Engineer: A phenylalanine on one of the target's helices lies in the middle of this site, with a strand on one side and lysines nearby. The target is a type II toxin-antitoxin RelE/ParE family toxin from the DPANN group, possibly one domain of it, and the binder is a nanobody, numbered sequentially along its chain.

Target: MVYAVFATENLKKELSKLSQQTQTKITKIFLQLKENPYVGDSLKYKFFREKRIKEKRLYYLIYENLSAVLVVAIGGKKTQQKTINHIIYYLSEYKKYMENLFKK

Starting binder: QVQLVESGGGLVQVGGSLRLSCVVSGSVSGFIFMGWYRQAPGKRREMVADIINNVVLYYAGSVKGRFTISRDNAKKTSYLQMNNVKPEDTGVYYCRLTFAGSYWGQGTQVTVSS

Backbone model:
């Protein structure tokens, strides 16, 4: 099964500022998520996962009913818990966003 | 400073093919996310295809199997190959670039006729 992979606009802007070497690794991760989004480590929820990139972590949400993934954040080890809490706080907003993309 | 210029739009017969191009100009040292969107008359703009580097992330269900997004980094150009076009494909096609900011082209009209 192949998943659609989306990234938030703010995340796309953030990723675009990273080094070419890091961008290449992120591209490979997006390909992995497209084929199997469960390759990342599960966080609080089965649908909420992270993938490591050296000292950084890429955070994403799996929407199985839409066969889709939303990548929402990137951050370091020291900010991990703050990033997780922020994503959990906005889960319903992310869900609305994804559902609106697939209404048509 | 960054400009996106679409080209390749026009009139195409049902079942035909058309190739859209989007050239990025200006001070761009690299660009990672490119996408194609379209807006049909009386409808909202919708995402058609999205690509990160050379990895396709998304095709709309209505175009999957018929359209192909690609890019040529040396030419700073994204392409949308439209095959087996249908009347529903009529609309204005926009390319989009995310690089430090978010940029849109002015759009190119595609009209599918019987």
């Amino acid at each position: 099964m192949v998943y659609a992979v989306f990234a938030t606009e703010n995340l796309k802007k953030e990723l675009s500022k990273l080094s070419q070497q890091t961008q290449t690794k992120i591209t490979k991760i997006f390909l992995q998520l497209k084929e199997n989004p469960y390759v990342g480590d599960s966080l609080k929820y089965k649908f909420f996962r992270e993938k490591r990139i050296k000292e950084k972590r890429l955070y994403y949400l799996i929407y199985e009913n839409l066969s889709a993934v939303l990548v929402v954040a990137i951050g370091g080890k020291k900010t991990q818990q703050k990033t997780i809490n922020h994503i959990i706080y906005y889960l319903s907003e992310y869900k609305k966003y994804m559902e609106n993309l697939f209404k048509k | 400073q960054v400009q996106l210029v679409e080209s390749g739009g026009g009139l195409v017969q049902v079942g035909g093919s058309l190739r859209l191009s989007c050239v990025v100009s200006g001070s761009v040292s690299g660009f990672i996310f490119m996408g194609w969107y379209r807006q049909a008359p009386g409808k909202r703009r919708e995402m058609v295809a999205d690509i990160i580097n050379n990895v396709v992330l998304y095709y709309a269900g209505s175009v999957k199997g018929r359209f192909t997004i690609s890019r040529d980094n040396a030419k700073k150009t994204s392409y949308l190959q439209m095959n087996n076009v249908k009347p529903e494909d009529t609309g204005v096609y926009y390319c989009r670039l995310t690089f430090a900011g978010s940029y849109w082209g002015q759009g190119t009209q595609v009209t599918v006729s019987s």

Analyst: That residue is the target's Phe30, initially met by the binder's Phe33, Ile52 and Leu57. All structures and outcomes here are computed predictions of the interface, not measurements. Each trial is compared with the baseline, the best design so far.

Engineer: What do phenylalanine 99 to serine and alanine 100 to glycine do in the binder's CDR3?

Analyst: They are predicted to strengthen binding, and become the baseline. Position 99 only brushes the target's Ser16 either way. Gly100 makes a backbone hydrogen bond to Ser16, while the binder's Thr98 loses one. The loop may settle differently, but neither substitution can take sole credit.

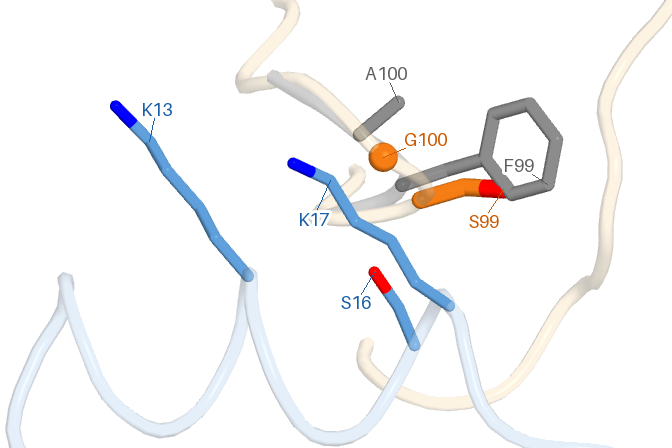
Phenylalanine 99 to serine and alanine 100 to glycine near the target's Lys13, Ser16 and Lys17, with old side chains gray, new ones orange and target residues blue. Only one of the repeated predictions is pictured each time, with dashes for its possible hydrogen bonds; the text goes by what most predictions agree on, which may be fewer bonds.

Engineer: And phenylalanine 33 to valine, in CDR1?

Analyst: The modelled interface deteriorates sharply, with no reliable pose. Phe33 rests against the target's Lys12, Leu15 and Phe30, and valine is probably too short to span that surface.

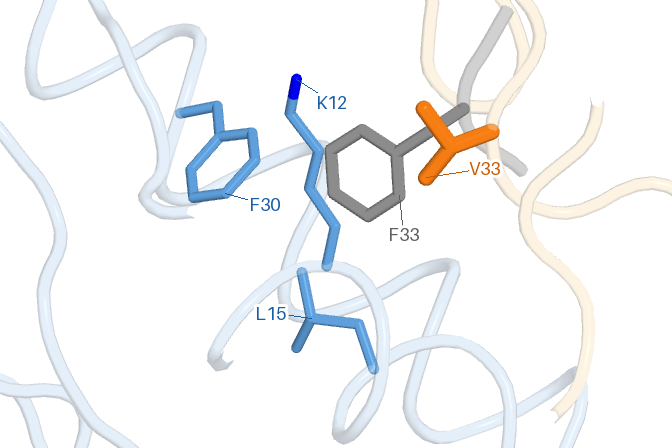
Phenylalanine 33 to valine, with the target's Lys12, Leu15 and Phe30.

Engineer: How about isoleucine 32 to aspartate with glycine 100 to alanine?

Analyst: Computed binding goes down. Ile32 packs against the target's Ser16 and Gln23, whereas Asp32 holds no lasting contact, and Ala100 loses glycine's hydrogen bond. The binder's Phe31 picks up the target's Leu15 and Gln23, apparently without compensating.

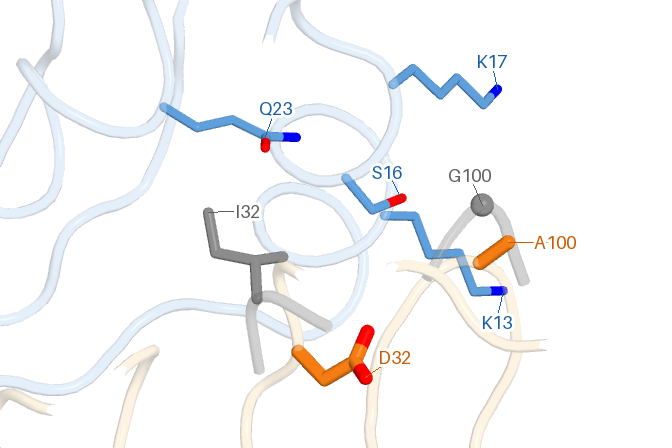
Isoleucine 32 to aspartate and glycine 100 to alanine, with the target's Lys13, Ser16, Lys17 and Gln23.

Engineer: What about phenylalanine 33 to leucine?

Analyst: It is predicted to bind far more weakly, and no dependable pose emerges. Leucine is hydrophobic and longer than valine, so the ring's flat shape may matter as well as its greasiness.

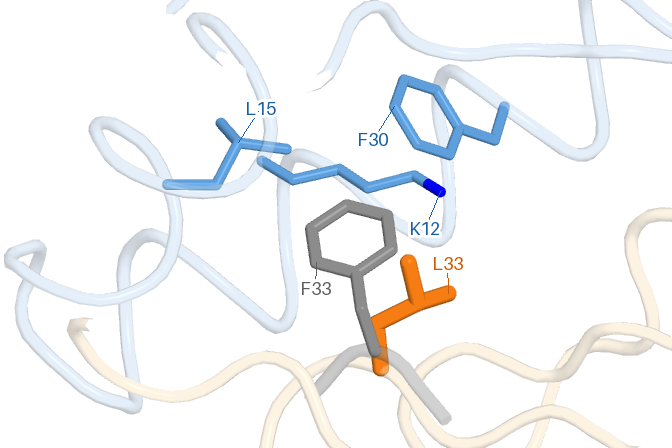
Phenylalanine 33 to leucine, with the target's Lys12, Leu15 and Phe30.

Engineer: What follows from leucine 57 to glutamine, in CDR2?

Analyst: The design is far inferior by the score. Leu57 hydrogen-bonds backbone to backbone with the target's strand at Val5, and packs against Val5 and Phe30. Gln57 merely grazes them, and the binder's Phe33 also loses that phenylalanine. A polar amide seems ill suited to this hydrophobic patch.

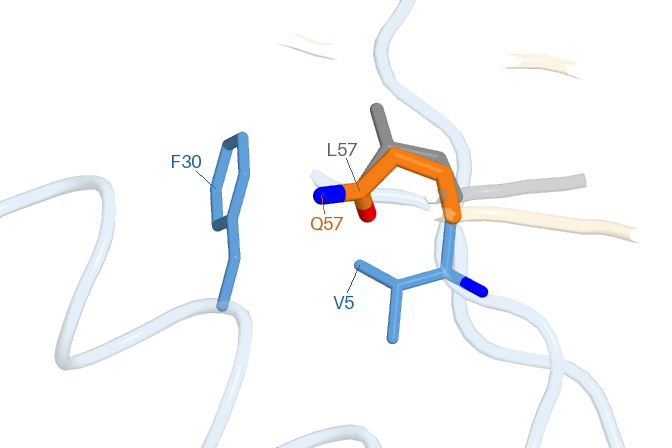
Leucine 57 to glutamine, with the target's Val5 and Phe30.

Engineer: Take phenylalanine 33 to methionine with aspartate 50 to glutamate.

Analyst: Computed binding drops steeply, leaving the pose uncertain. The ring is gone, and the acid that forms a salt bridge with the target's Lys12 is lengthened. Earlier trials suggest that losing the ring could suffice, so glutamate's effect is unknown.

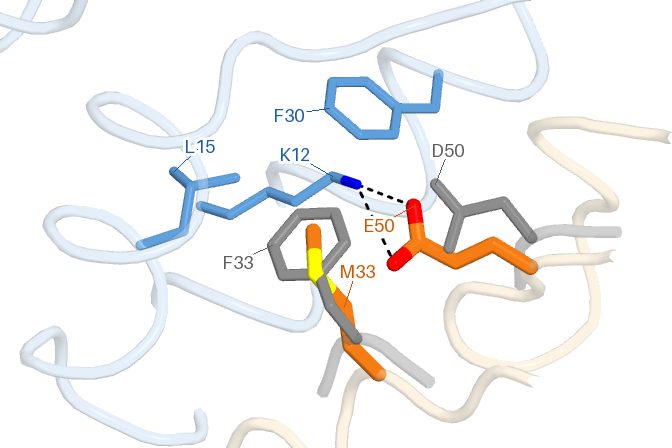
Phenylalanine 33 to methionine and aspartate 50 to glutamate, with the target's Lys12, Leu15 and Phe30.

Engineer: And isoleucine 32 to aspartate alongside asparagine 54 to aspartate?

Analyst: The pair is predicted to weaken binding. Asp32 again gives up isoleucine's packing as the binder's Phe31 moves in, and Asp54 gains only a glancing contact with the target's Thr27. Two setbacks implicate Asp32, though neither isolates it.

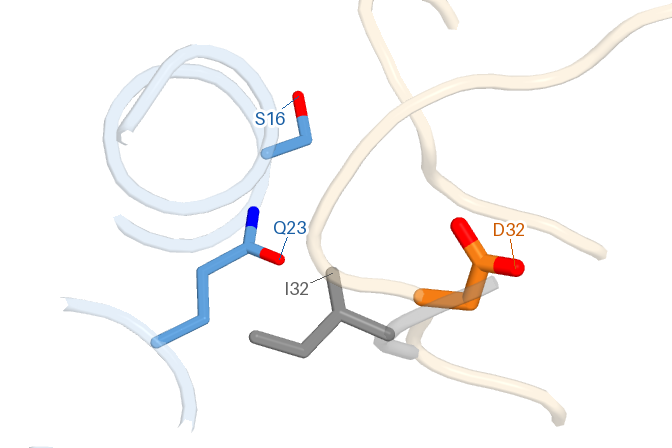
Isoleucine 32 to aspartate, with the target's Ser16 and Gln23.

Engineer: How do leucine 57 to phenylalanine and serine 99 to arginine fare?

Analyst: The modelled interface deteriorates greatly, with no trustworthy placement. A ring may crowd the space leucine fills by the target's Val5 and Phe30, or arginine may be repelled by the target's nearby lysines.

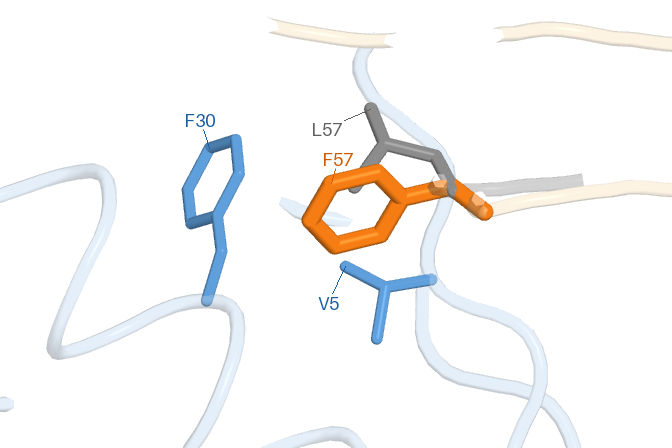
Leucine 57 to phenylalanine, with the target's Val5 and Phe30.

Engineer: What does tyrosine 58 to aspartate do?

Analyst: Computed binding falls. Tyr58 lies against the target's Phe6, and Asp58 touches both Phe6 and Ala4. A small charged group is probably a poorer partner for that ring, despite the added contact.

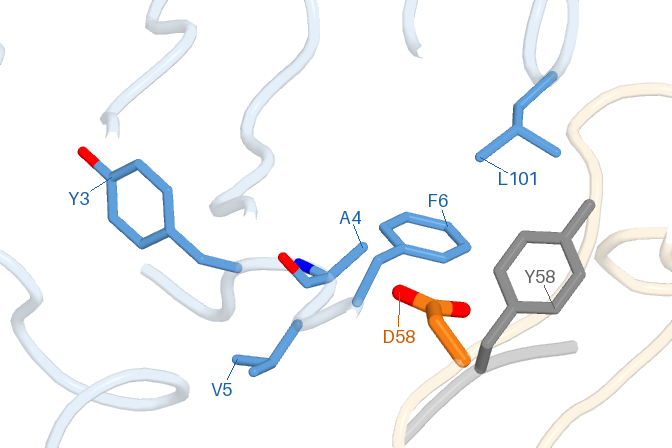
Tyrosine 58 to aspartate, with the target's Ala4, Val5 and Phe6.

Engineer: Consider isoleucine 32 to asparagine with phenylalanine 33 to tyrosine.

Analyst: This design is predicted to bind much more weakly. Asn32 only skims the target's Gln23, while Tyr33 keeps the target's Lys12 and Leu15 but loses Phe30. The binder's Lys43 also approaches the target's Lys104, a like charge. Both substitutions add polarity, and either could be responsible.

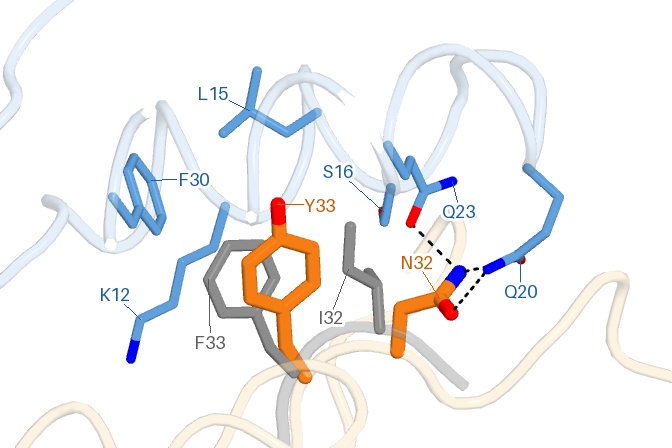
Isoleucine 32 to asparagine and phenylalanine 33 to tyrosine, with the target's Lys12, Leu15, Gln23 and Phe30.

Engineer: What about asparagine 53 to methionine and arginine 96 to serine?

Analyst: They are inferior by the score. Met53 loses asparagine's hydrogen bond to the target's Thr27, and Ser96 loses arginine's salt bridge with the target's Glu9. New hydrogen bonds to Glu9 from the binder's Thr98 and Ser102 apparently fall short of replacing them.

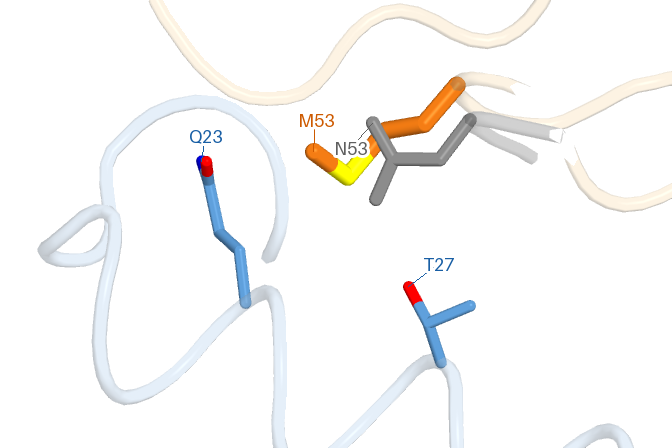
Asparagine 53 to methionine, with the target's Gln23 and Thr27.

Engineer: And glycine 30 to serine, in the binder's CDR1?

Analyst: The modelled interface improves greatly, making this the baseline. Glycine has no stable contact, but serine packs against the target's Ser16 and hydrogen-bonds to its backbone and to Gln23. Anchoring this polar rim seems to outweigh the binder's Phe33 slipping off the target's Phe30.

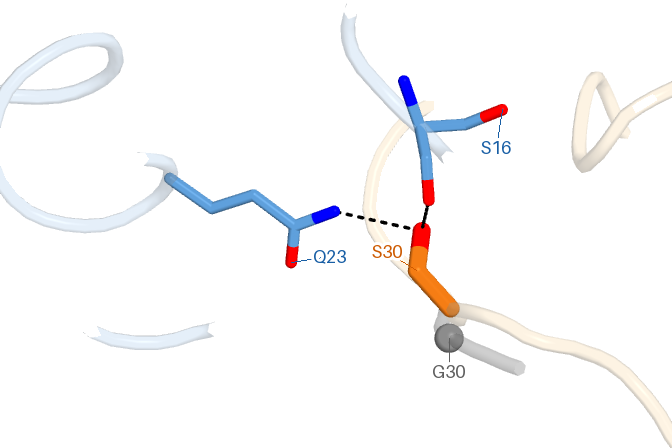
Glycine 30 to serine, with the target's Ser16 and Gln23.

Engineer: How about serine 29 to arginine with valine 56 to isoleucine?

Analyst: Computed binding goes down. Position 29 trades a light touch on the target's Ser16 for packing against Lys17, while position 56 keeps its backbone hydrogen bond to the target's Lys34. Arginine beside lysine may be unfavorable, but the contacts don't settle it.

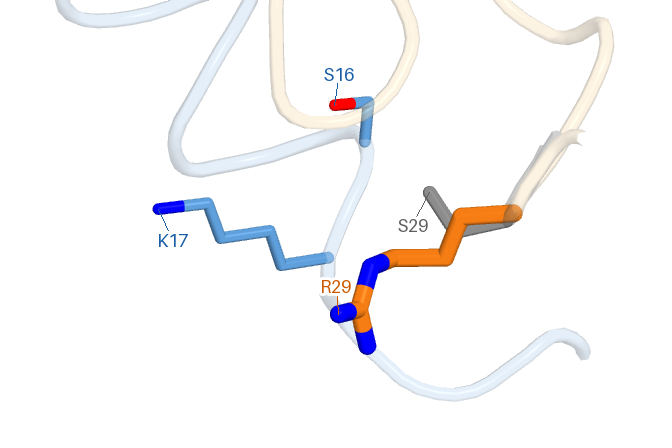
Serine 29 to arginine, with the target's Ser16 and Lys17.

Engineer: What happens with phenylalanine 33 to tryptophan?

Analyst: It is predicted to weaken binding. Trp33 keeps the target's Lys12 and reaches Phe30, but loses Leu15. An aromatic ring seems to preserve the pose, although this larger one probably fits less well.

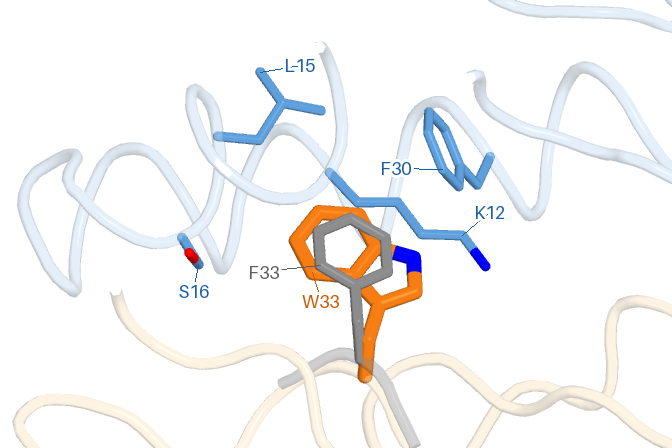
Phenylalanine 33 to tryptophan, with the target's Lys12, Leu15 and Phe30.

Engineer: And serine 30 to threonine with phenylalanine 33 to valine?

Analyst: The result is far inferior by the score, without a credible pose. Val33 alone has the same effect earlier, so this says little about whether threonine can keep serine's hydrogen bonds.

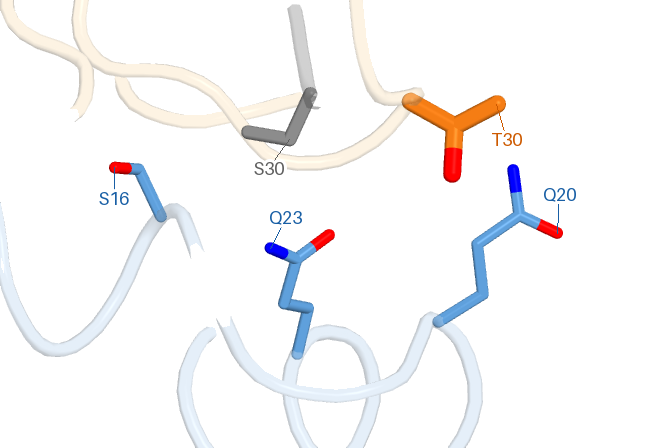
Serine 30 to threonine, laid onto the earlier design's pose, with the target's Ser16, Gln20 and Gln23.

Engineer: What does glycine 100 to glutamate do?

Analyst: Computed binding goes up, and the substitution joins the baseline. Glu100 gives up the backbone hydrogen bond to the target's Ser16 and only brushes Lys13. The binder's Thr98 gains packing on the target's Glu9, while Ile32 leaves Ser16. An acid may suit the nearby lysines, though no salt bridge appears.

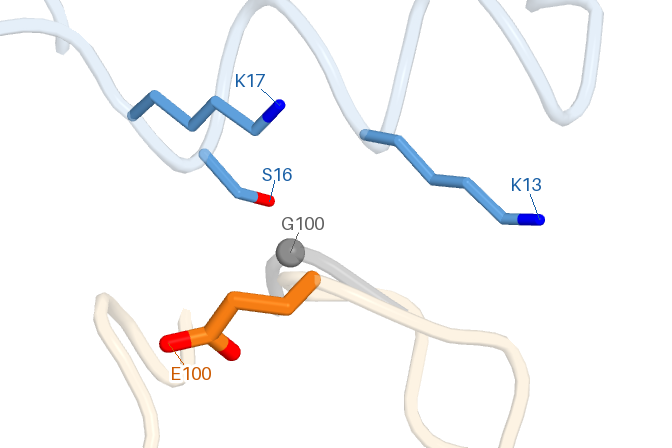
Glycine 100 to glutamate, with the target's Lys13, Ser16 and Lys17.

Engineer: Take isoleucine 32 to leucine with valine 56 to proline.

Analyst: This design is predicted to bind more tightly and becomes the baseline. Leu32 keeps the target's Gln23 and adds Leu15, and Pro56 retains the backbone hydrogen bond to the target's Lys34. The binder's Phe33 regains the target's Phe30, and its Ser30 bonds to the target's Ser16 backbone again. Better packing or a stiffer loop could explain the gain.

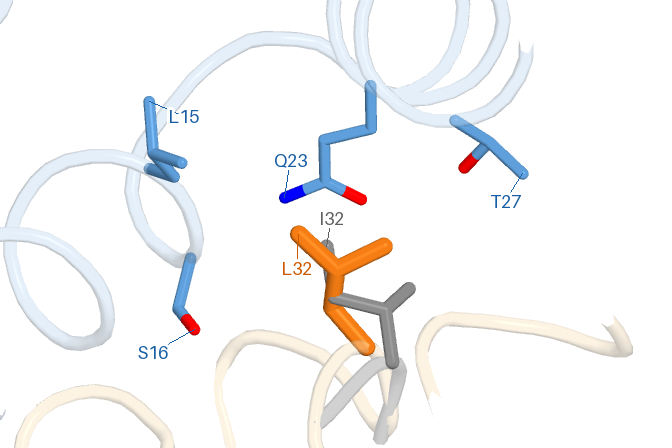
Isoleucine 32 to leucine, with the target's Leu15, Ser16, Gln23 and Thr27.

Engineer: How do isoleucine 52 to leucine and serine 99 to tyrosine fare?

Analyst: The modelled interface deteriorates. Leu52 still meets the target's Thr27 and Phe30, and Tyr99 now packs against Ser16. However, the binder's Ser30 loses its hydrogen bond, and its Asn53 and Val55 leave Thr27, suggesting that the loops shift.

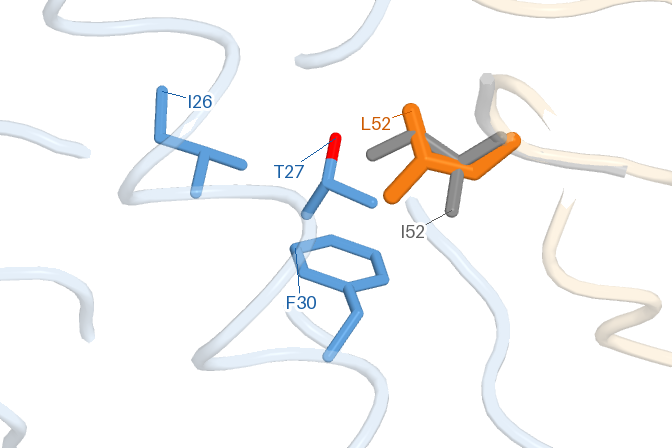
Isoleucine 52 to leucine, with the target's Ile26, Thr27 and Phe30.

Engineer: And tyrosine 58 to glutamine with serine 102 to aspartate?

Analyst: They are predicted to weaken binding. Gln58 touches the target's Ala4 and Phe6, but the binder's Met47 loses Phe6. Asp102 replaces a hydrogen bond to the target's Glu9 with a like charge, and the binder's Thr98 loses its bond there too. Repulsion and the missing ring may both contribute.

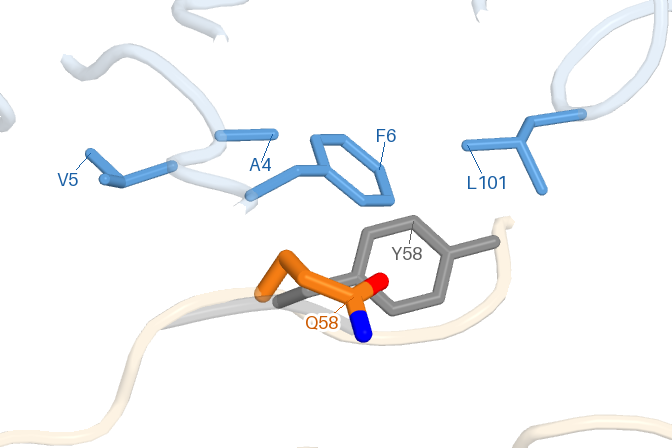
Tyrosine 58 to glutamine, with the target's Ala4, Val5 and Phe6.

Engineer: Which design is best overall?

Analyst: The one carrying Ser30, Leu32, Pro56, Ser99 and Glu100. It is far superior to the start by the score, and its predicted interface is confident.

Final binder: QVQLVESGGGLVQVGGSLRLSCVVSGSVSSFLFMGWYRQAPGKRREMVADIINNVPLYYAGSVKGRFTISRDNAKKTSYLQMNNVKPEDTGVYYCRLTSEGSYWGQGTQVTVSS

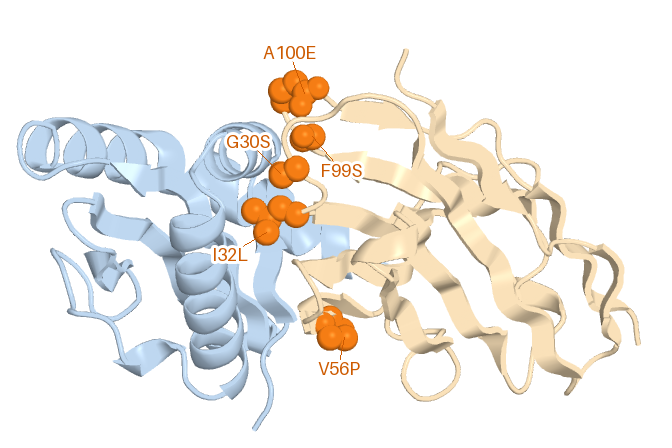
The final complex, with the target pale blue, the binder pale orange and side chains that differ from the start as orange spheres.

Engineer: So what does this target want from a binder?

Analyst: The predictions favor a closely fitted hydrophobic center: the binder's Phe33 against the target's Lys12, Leu15 and Phe30, with Leu32 and Ile52 nearby. Along the target's strand, they favor Leu57 pairing with Val5 and an aromatic Tyr58 against Phe6.

Around that center, they favor a small hydrogen-bond donor at binder position 30 for the target's Ser16, and an acid at 100 near Lys13. The best design also keeps Asp50 paired with the target's Lys12, and Arg96, Thr98 and Ser102 around its Glu9.

They argue against replacing the binder's Phe33 or putting polar side chains at 57 or 58. Less certainly, since those substitutions come in pairs, they disfavor polar residues at 32, acids beside the target's Glu9, and arginines beside its lysines.